Q: What surface of the target does this antibody Fv cover? The target is a YDG domain-containing protein from Brassicaceae.

Target sequence: MQQNRINKVISPREKVLEVLHRYQLVFNELDREKAERQGEQVNSQKMIGPVPGIEVGDEFEYKSVLSLIGLHFDLMGGIDYMCRGNLKLATSIVSSEDNGYNDRFESDVIIYSGEGGYMMSKDHEVVKDQQLVNGNEALANSMKEKTPVRVIRGEKGLKKSGKKMYAYDGLYWVKDYWKEIGAQGNIVFKFKLCRIPGQPHVH

Starting heavy (HC) and light (LC) chains: VH: EVQLQQSGAELVRPGASVKLSCTASGFTSTDYDLHWVKQRPEQGLEWIGRIDTSDGFTRYAPKFQDKATITADTSSNTAYLQLSSLTSEDTAVYYCTRVKDDQAGILEYWGQGTTLTVSS VL: DIQMTQTTSSLSASLGDRVTISCRASQDVGNFLNWYQQKPDGTVKLLIYYLSSLLSGVPSRFSGSGSGTDYSLTISNLEQEDIATYFCQQILVFSLTFGGGTKVEIK

Backbone model:
């Protein structure tokens, strides 16, 4: 009754660390939904820019954890985005196309492949041209609007004990995009992302 | 030497339109992301919008979407701010400004300002 | 929209004082924060960009710092020429927004 010492203020960083500590085991879509219903999700609103409590270089075991802490919500797609009115703006990308040779994280440029080009299975692959819609549209808009995009690096350079891992690499600008002819003859989009200066290097 | 030279003071009546200009000189780059900023008397700075002079792309703050039109003439290195349906709320000093190198939003170069007075 | 708040609209200090000007953002803007100086004649200059990077030609007595939502500009040794109004600005998202300004005066 006298003073309310039970309700100490914890920082956003401490909240994220508590979630990561509790959910270091195998984590699937059902576990994510259960955690959300139990109030375990932090940073539940999509946002442009840094996510409270998450630091450059933080590592994560599963993509579904990224949604729980608010870093990247799209469990299937590599490009996540939000809408400001009718304008789609990218919030984050998950890149597995990082240079596999290069364990140098001083590289400040990523060439990221767009989404789309569906495949239909029936003795033949059906490959379509990518379109400037949804995630691709969002990255193009992020370039023109000059809004930063969070980059999460996936698995290939982060393998430990056979587990897939993700690392937050900080904020990037989309500087350019163009079309190429892909290996299967379809149109693919490429996006040049440049790391914003003044952020910690990831080791 | 980089300079942004703005047009002279304007005295206009309510309901009119005005077009302010900003001429750049001394730039060695074609990557001009040029911004306009409003400052009412005894008030702070307020971002109006920007133009990318390489392709003419514009973006405005929501409150200026129906008030302001930013254009550019690359042959004369001049950007313009047109304000329509003027009211006393539009009485202010208007600055043009250019970003540092290619770094978005870092407003390194500022014009001297143009005073607009809207009076009956 | 990200709101930038400078709750101190005016402060008085003596020459040689260490002056700290505060700015609060409605969300974490990271390093995406600039500081501007506006002289009494209306001249506006960029002082600091990306939180703490000093623009070439700006005196070293100016410094910027902050984290989370709280940011500050410090003048380590106030000089007569520093009499001005100081604005913070977030550049994380459009619409770019400025703080309301803090006027520095000599006592």
């Amino acid at each position: 009754m006298q003073q309310n010492r039970i309700n100490k203020v914890i920082s956003p960083r401490e909240k994220v660390l508590e979630v990561l500590h509790r959910y270091q085991l195998v984590f699937n879509e059902l576990d994510r939904e259960k955690a959300e219903r139990q109030g375990e999700q932090v940073n539940s609103q999509k946002m442009i820019g840094p996510v409270p409590g998450i630091e450059v270089g933080d590592e994560f075991e599963y993509k579904s954890v990224l949604s729980l802490i608010g870093l990247h919500f799209d469990l299937m797609g590599g490009i996540d985005y939000m809408c400001r009115g009718n304008l789609k703006l990218a919030t984050s990308i998950v890149s597995s196309e990082d240079n596999g040779y290069n364990d140098r994280f001083e590289s400040d440029v990523i060439i990221y492949s767009g989404e789309g080009g569906y495949m239909m299975s029936k003795d033949h692959e059906v490959v379509k041209d990518q379109q400037l819609v949804n995630g691709n549209e969002a990255l193009a808009n992020s370039m023109k609007e000059k809004t930063p995009v969070r980059v999460i690096r996936g698995e290939k350079g982060l393998k430990k004990s056979g587990k897939k891992m993700y690392a937050y690499d900080g904020l990037y600008w989309v500087k350019d995009y163009w079309k190429e002819i892909g290996a299967q003859g379809n149109i693919v989009f490429k996006f040049k992302l440049c790391r914003i200066p003044g952020q910690p290097h990831v080791h | 030497e980089v300079q942004l030279q703005q047009s002279g003071a304007e005295l206009v009546r309510p309901g009119a339109s005005v077009k302010l200009s900003c001429t750049a000189s001394g730039f060695t780059s074609t990557d001009y992301d040029l911004h306009w900023v409003k400052q009412r008397p005894e008030q702070g700075l307020e971002w109006i919008g920007r133009i990318d002079t390489s392709d003419g792309f514009t973006r405005y703050a929501p409150k200026f979407q129906d008030k302001a039109t930013i254009t550019a003439d690359t042959s004369s290195n001049t950007a313009y701010l047109q304000l329509s349906s003027l009211t006393s709320e539009d009485t202010a000093v208007y600055y043009c400004t250019r970003v540092k190198d290619d770094q978005a939003g870092i407003l390194e170069y500022w014009g001297q300002g143009t005073t607009l007075t809207v009076s009956s | 929209d990200i709101q930038m708040t400078q709750t101190t609209s005016s402060l008085s200090a003596s020459l040689g004082d260490r002056v700290t000007i505060s700015c609060r953002a409605s969300q974490d803007v990271g390093n995406f924060l600039n500081w501007y100086q506006q002289k009494p004649d209306g001249t506006v200059k960029l002082l600091i960009y990306y939180l703490s990077s000093l623009l070439s030609g700006v005196p070293s007595r100016f410094s910027g710092s902050g984290s989370g939502t709280d940011y500050s500009l410090t003048i380590s040794n106030l000089e007569q020429e520093d009499i001005a109004t100081y604005f913070c600005q977030q550049i994380l998202v459009f619409s770019l927004t400025f703080g309301g300004g803090t006027k520095v005066e000599i006592k």

A: The HC faces a charged stretch, Lys144, Glu145 and Lys146, and reaches Trp173 and Lys175 on a strand. The LC covers mostly nonpolar ground, including Ile48, Pro50, Pro148, Leu171, Ile196 and Pro197. Binder residues are marked HC or LC and numbered sequentially along each chain; unmarked residues are the target's. Every structure here, and every gain, loss or tie, is computed rather than measured.

Q: What does the first trial, HC Asp102Ile, do?

A: Predicted affinity falls sharply. In CDR-H3, HC Asp102 hydrogen-bonds through its backbone to Lys175, whereas the mutant has no reliable placement on the target. Isoleucine keeps the backbone groups, so the side chain may matter for loop shape or for offering negative charge near that lysine.

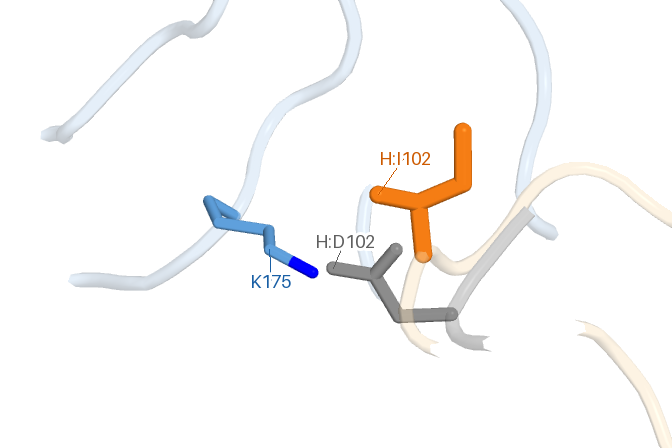
HC Asp102Ile is shown near target Lys175, with the old side chain gray, the new one orange and target residues blue. These views use one predicted model apiece and draw its polar contacts as dashes; a bond that most other predictions lack is treated as absent in the text.

Q: And LC Phe94Tyr?

A: It ranks far lower than the starting design. LC Phe94, in CDR-L3, rests against Arg84, Glu145 and Thr147. Tyrosine adds only a hydroxyl, which may be hard to accommodate there, but the modelled complex is too uncertain to show a cause.

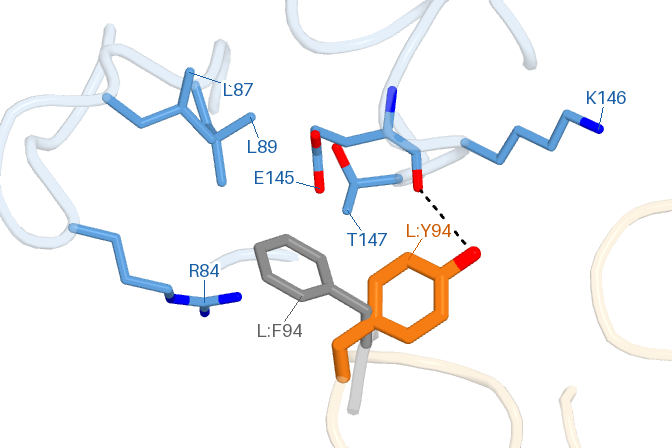
LC Phe94Tyr is shown with target residues including Arg84, Glu145 and Thr147.

Q: How does HC Ala104Pro fare?

A: Predicted binding is greatly improved, and this becomes the current lead. Like alanine, the proline sits against Lys146 and Trp173. Elsewhere, LC Phe32 gains contact with Pro148 and LC Tyr50 hydrogen-bonds to Trp173, while LC Leu92 leaves Gly49. Proline restricts the backbone and offers a nonpolar ring suited to tryptophan, so it may steady CDR-H3 and help seat both chains.

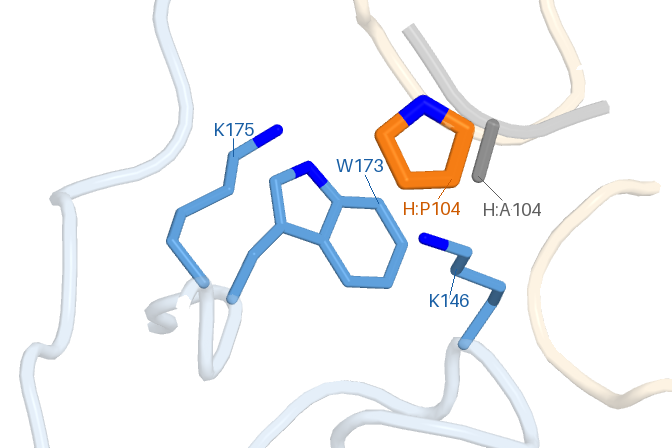
HC Ala104Pro is shown with target Lys146, Trp173 and Lys175.

Q: What about LC Phe94Tyr on this new background?

A: It is predicted to weaken binding. In the current lead, LC Phe94 only grazes Arg84 and Glu145, and tyrosine just brushes Glu145 and Lys146. The hydroxyl finds no evident partner, though such faint contacts hardly explain the loss.

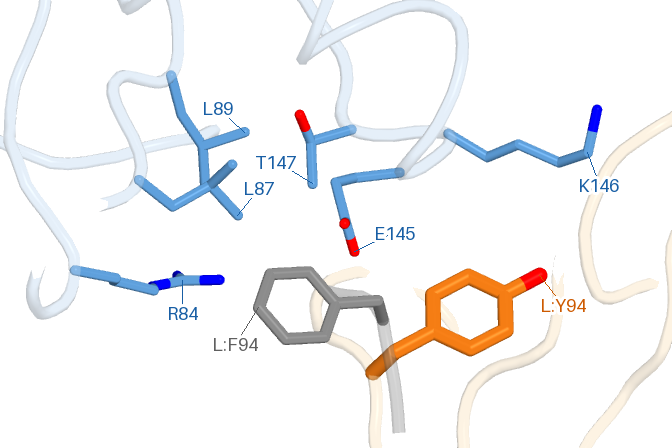
LC Phe94Tyr is shown with target residues including Arg84, Glu145 and Lys146.

Q: What happens with LC Leu92Val?

A: Predicted binding is essentially unchanged, so leucine stays. This CDR-L3 side chain trades Pro148 for Ile48 and Pro50, while LC Phe32 loses Pro148 and Trp173. Either aliphatic residue seems to suit this nonpolar patch, with the gains perhaps offsetting the losses.

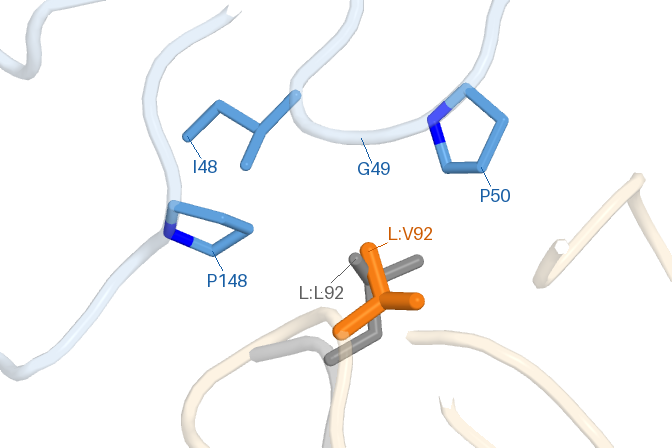
LC Leu92Val is shown with target Ile48, Gly49, Pro50 and Pro148.

Q: Next is HC Arg59Gly.

A: That is predicted to be harmful. HC Arg59, in CDR-H2, forms a salt bridge with Glu145, and glycine makes no lasting contact. LC Leu92 regains Gly49, but that apparently cannot replace the charge pair.

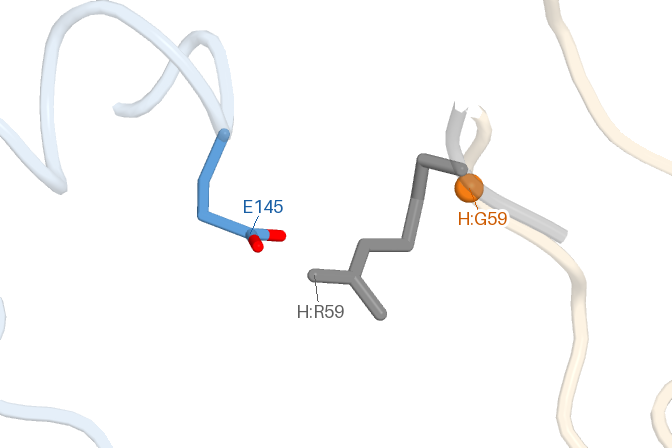
HC Arg59Gly is shown with target Glu145.

Q: How about HC Asp33Ile?

A: It is predicted to be harmless, with no gain to carry forward. In the current lead, HC Asp33 of CDR-H1 forms a salt bridge with Lys146, which isoleucine scarcely reaches. HC Asp52 now lies against that lysine, HC Gln103 hydrogen-bonds to Trp173, and the positive HC Arg50 is no longer close to the charge of Lys146. These shifts may compensate, even though HC Asp55 also loses its bridge to Lys144 and LC Tyr50 leaves Pro197.

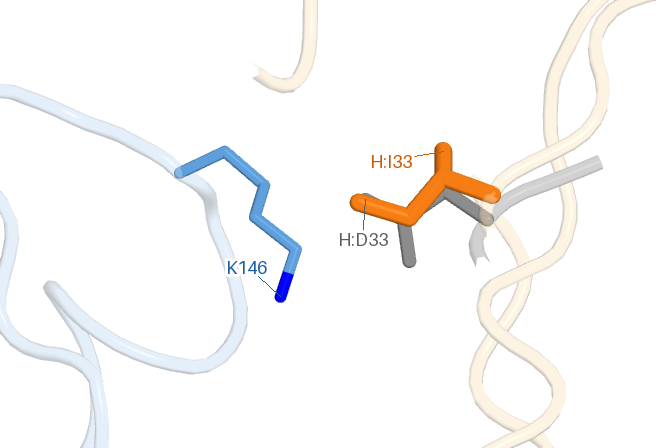
HC Asp33Ile is shown with target Lys146.

Q: What comes of HC Arg50Trp + HC Asp55Trp + HC Phe57Arg?

A: This CDR-H2 variant ranks lower than the current lead. Tryptophan at HC 50 still touches Lys146 and removes a like-charge pairing, but loses arginine's hydrogen bond to the Lys144 backbone. Tryptophan at HC 55 swaps the Lys144 salt bridge for contact with Met143. Arginine at HC 57 leans on Lys144 as phenylalanine did, but brings positive charge beside it. HC Asp33 and HC Asp52 settle against Lys146. A less welcoming environment for Lys144 is a plausible cause, though no single mutation can be blamed.

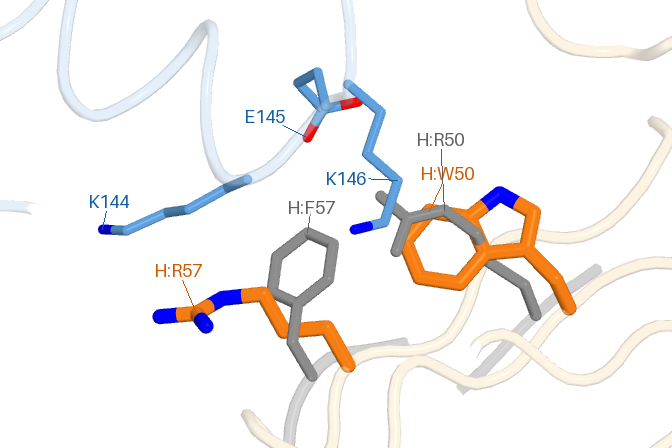
HC Arg50Trp and HC Phe57Arg are shown with target Lys144, Glu145 and Lys146.

Q: And HC Asp33Glu + HC Asp55Tyr + LC Phe32Asn?

A: Predicted binding is greatly reduced, and no dependable arrangement of the complex emerges. The two aspartates paired with Lys146 and Lys144, respectively, while LC Phe32 in CDR-L1 covered Pro148, Leu171, Trp173 and Ile196. Glutamate lengthens one acid, tyrosine removes the other, and polar asparagine seems a poor match for a greasy patch. Their effects cannot be separated.

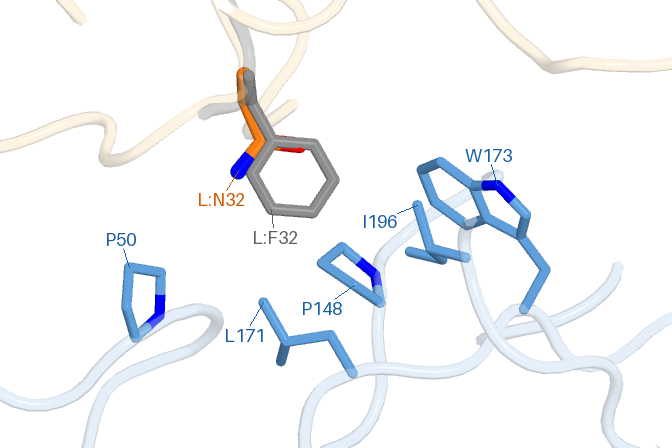
LC Phe32Asn, with the variant laid onto the earlier design's pose, is shown with target Pro50, Pro148, Leu171, Trp173 and Ile196.

Q: What does HC Asp52Glu do?

A: It ranks about level with the current lead, which is kept. Both acids form a salt bridge with Lys146 from CDR-H2, suggesting that the flexible lysine accommodates either length.

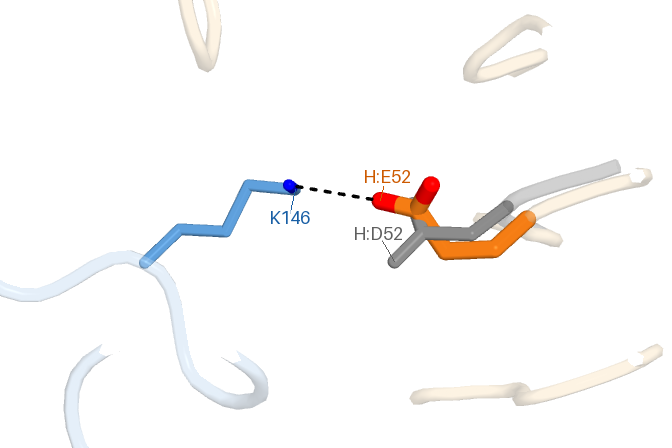
HC Asp52Glu is shown with target Lys146.

Q: What about HC Arg50Asp + LC Phe32Tyr + LC Tyr50Lys?

A: Together they are predicted to weaken binding severely. The binder takes a different pose, in which none of the new side chains holds the target. Gone are the grip of HC Arg50 on Lys144 and Lys146, the nonpolar contacts of LC Phe32, and those of CDR-L2's LC Tyr50 with Trp173, Ile196 and Pro197. An acid near Lys146 looks attractive, but this combination cannot test that idea alone.

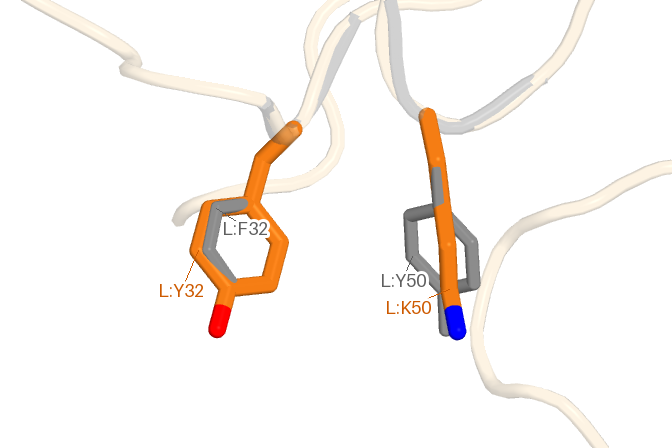
LC Phe32Tyr and LC Tyr50Lys are shown with the old binder laid onto the new pose and no target residue close enough to draw.

Q: How does HC Asp33Trp fare?

A: Predicted affinity drops steeply. Tryptophan cannot make aspartate's salt bridge with Lys146, and the binder's position becomes uncertain. Isoleucine was tolerated without that bridge, so the bulky ring may be the difficulty.

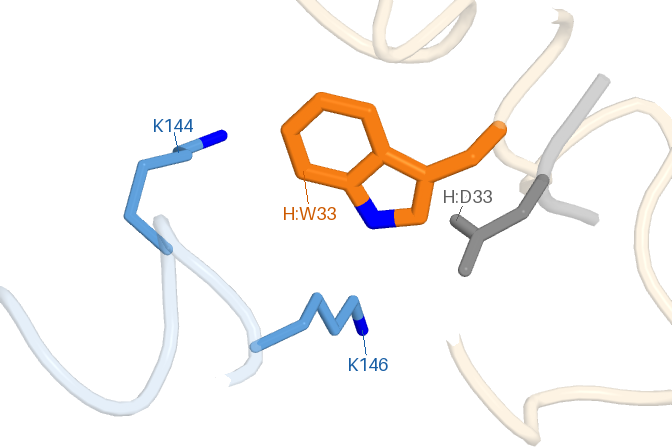
HC Asp33Trp is shown with target Lys144 and Lys146.

Q: And HC Asp33Asn?

A: It ranks far lower, again without a trustworthy pose. Asparagine keeps aspartate's size but lacks the charge that pairs with Lys146. Neither size nor charge alone accounts for all the substitutions here, and the contacts leave the tolerance of isoleucine unexplained.

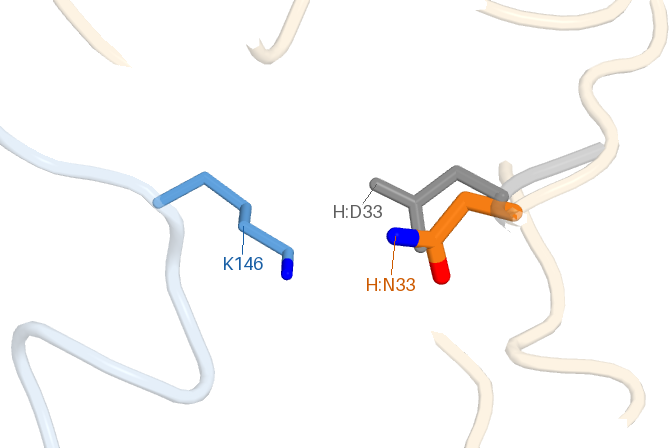
HC Asp33Asn, with the variant laid onto the earlier design's pose, is shown with target Lys146.

Q: What happens with HC Asp33Gln + HC Asp102Tyr + LC Phe32Trp?

A: The set is predicted to be very harmful, and the binder cannot be placed with confidence. It removes the acids facing Lys146 and Lys175 and enlarges the ring against Trp173 and Ile196. Other mutations at both HC positions have ranked far lower alone, so tryptophan need not be the cause.

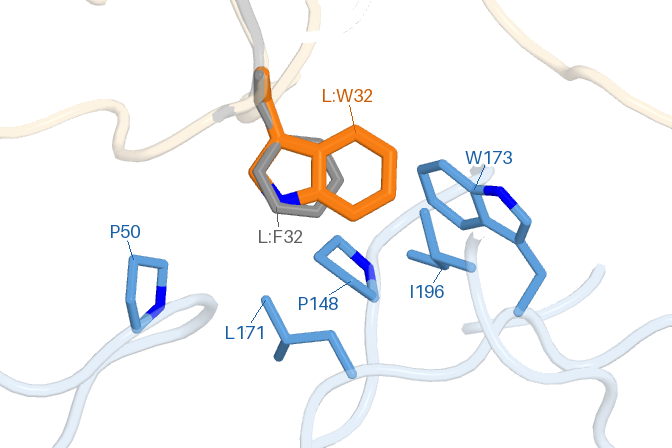
LC Phe32Trp, with the variant laid onto the earlier design's pose, is shown with target Pro50, Pro148, Leu171, Trp173 and Ile196.

Q: What about LC Val29Ile + LC Phe32Leu + LC Phe94Tyr?

A: Predicted affinity rises substantially, making this the current lead. LC Ile29 skims Pro50, where valine had no stable contact. LC Leu32 keeps Trp173 and Ile196 but gives up Pro148 and Leu171. LC Tyr94 grazes Arg84 and Glu145, as phenylalanine did. Nearby, LC Asp28 meets Pro50, LC Asn31 hydrogen-bonds to the Pro197 backbone, and LC Leu92 reaches Ile48. A smaller nonpolar residue at LC 32 may let CDR-L1 settle better, but the credit belongs to the set, especially as tyrosine alone ranked lower.

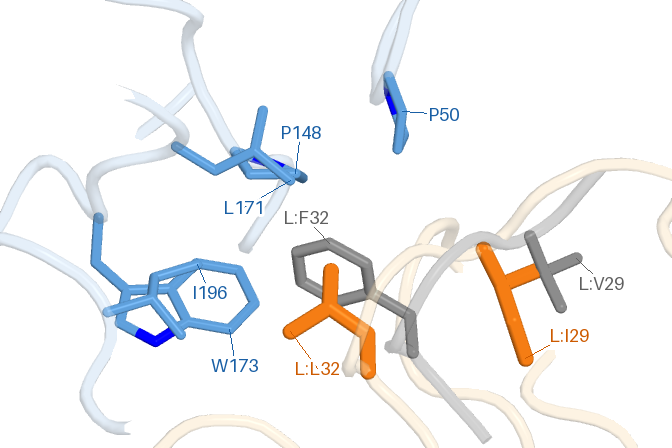
LC Phe32Leu and LC Val29Ile are shown with target Pro50, Pro148, Leu171, Trp173 and Ile196.

Q: Which design is best overall?

A: The one carrying HC Ala104Pro + LC Val29Ile + LC Phe32Leu + LC Phe94Tyr. It ranks far above the start, and its interface is modelled with confidence.

Final sequences: VH: EVQLQQSGAELVRPGASVKLSCTASGFTSTDYDLHWVKQRPEQGLEWIGRIDTSDGFTRYAPKFQDKATITADTSSNTAYLQLSSLTSEDTAVYYCTRVKDDQPGILEYWGQGTTLTVSS VL: DIQMTQTTSSLSASLGDRVTISCRASQDIGNLLNWYQQKPDGTVKLLIYYLSSLLSGVPSRFSGSGSGTDYSLTISNLEQEDIATYFCQQILVYSLTFGGGTKVEIK

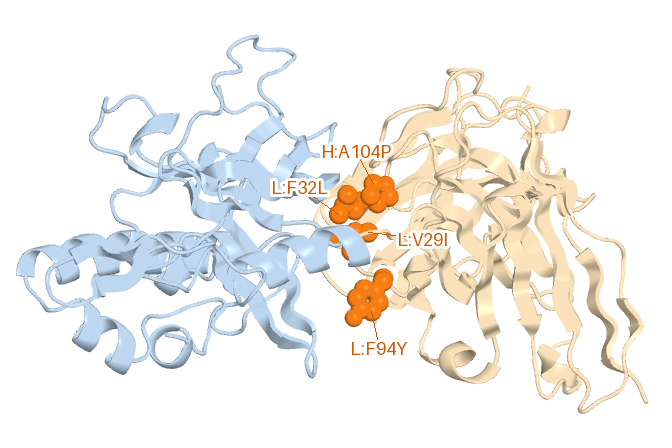
The final complex is shown with the target pale blue, the binder pale orange and side chains that differ from the start as orange spheres.

Q: What does this target want from a binder?

A: The predictions favor complementary charges on the HC side: HC Arg59 for Glu145, HC Asp102 for Lys175 (a salt bridge in the final model), and probably HC Asp55 for Lys144. HC Arg50 and HC Phe57 also hold Lys144, though neither is tested alone. The clearest single gain comes from HC Pro104 against Lys146 and Trp173.

On the LC side, they favor nonpolar coverage: LC Leu32, with its accompanying mutations, on Trp173 and Ile196, and an aliphatic residue at LC 92. LC Tyr50 adds a ring against Ile196 and Pro197 and a hydrogen bond to Trp173.

They argue against glycine at HC 59, isoleucine at HC 102, tryptophan or asparagine at HC 33, and LC Phe94Tyr on its own. Evidence from combinations also cautions against polar residues at LC 32 and added positive charge beside Lys144.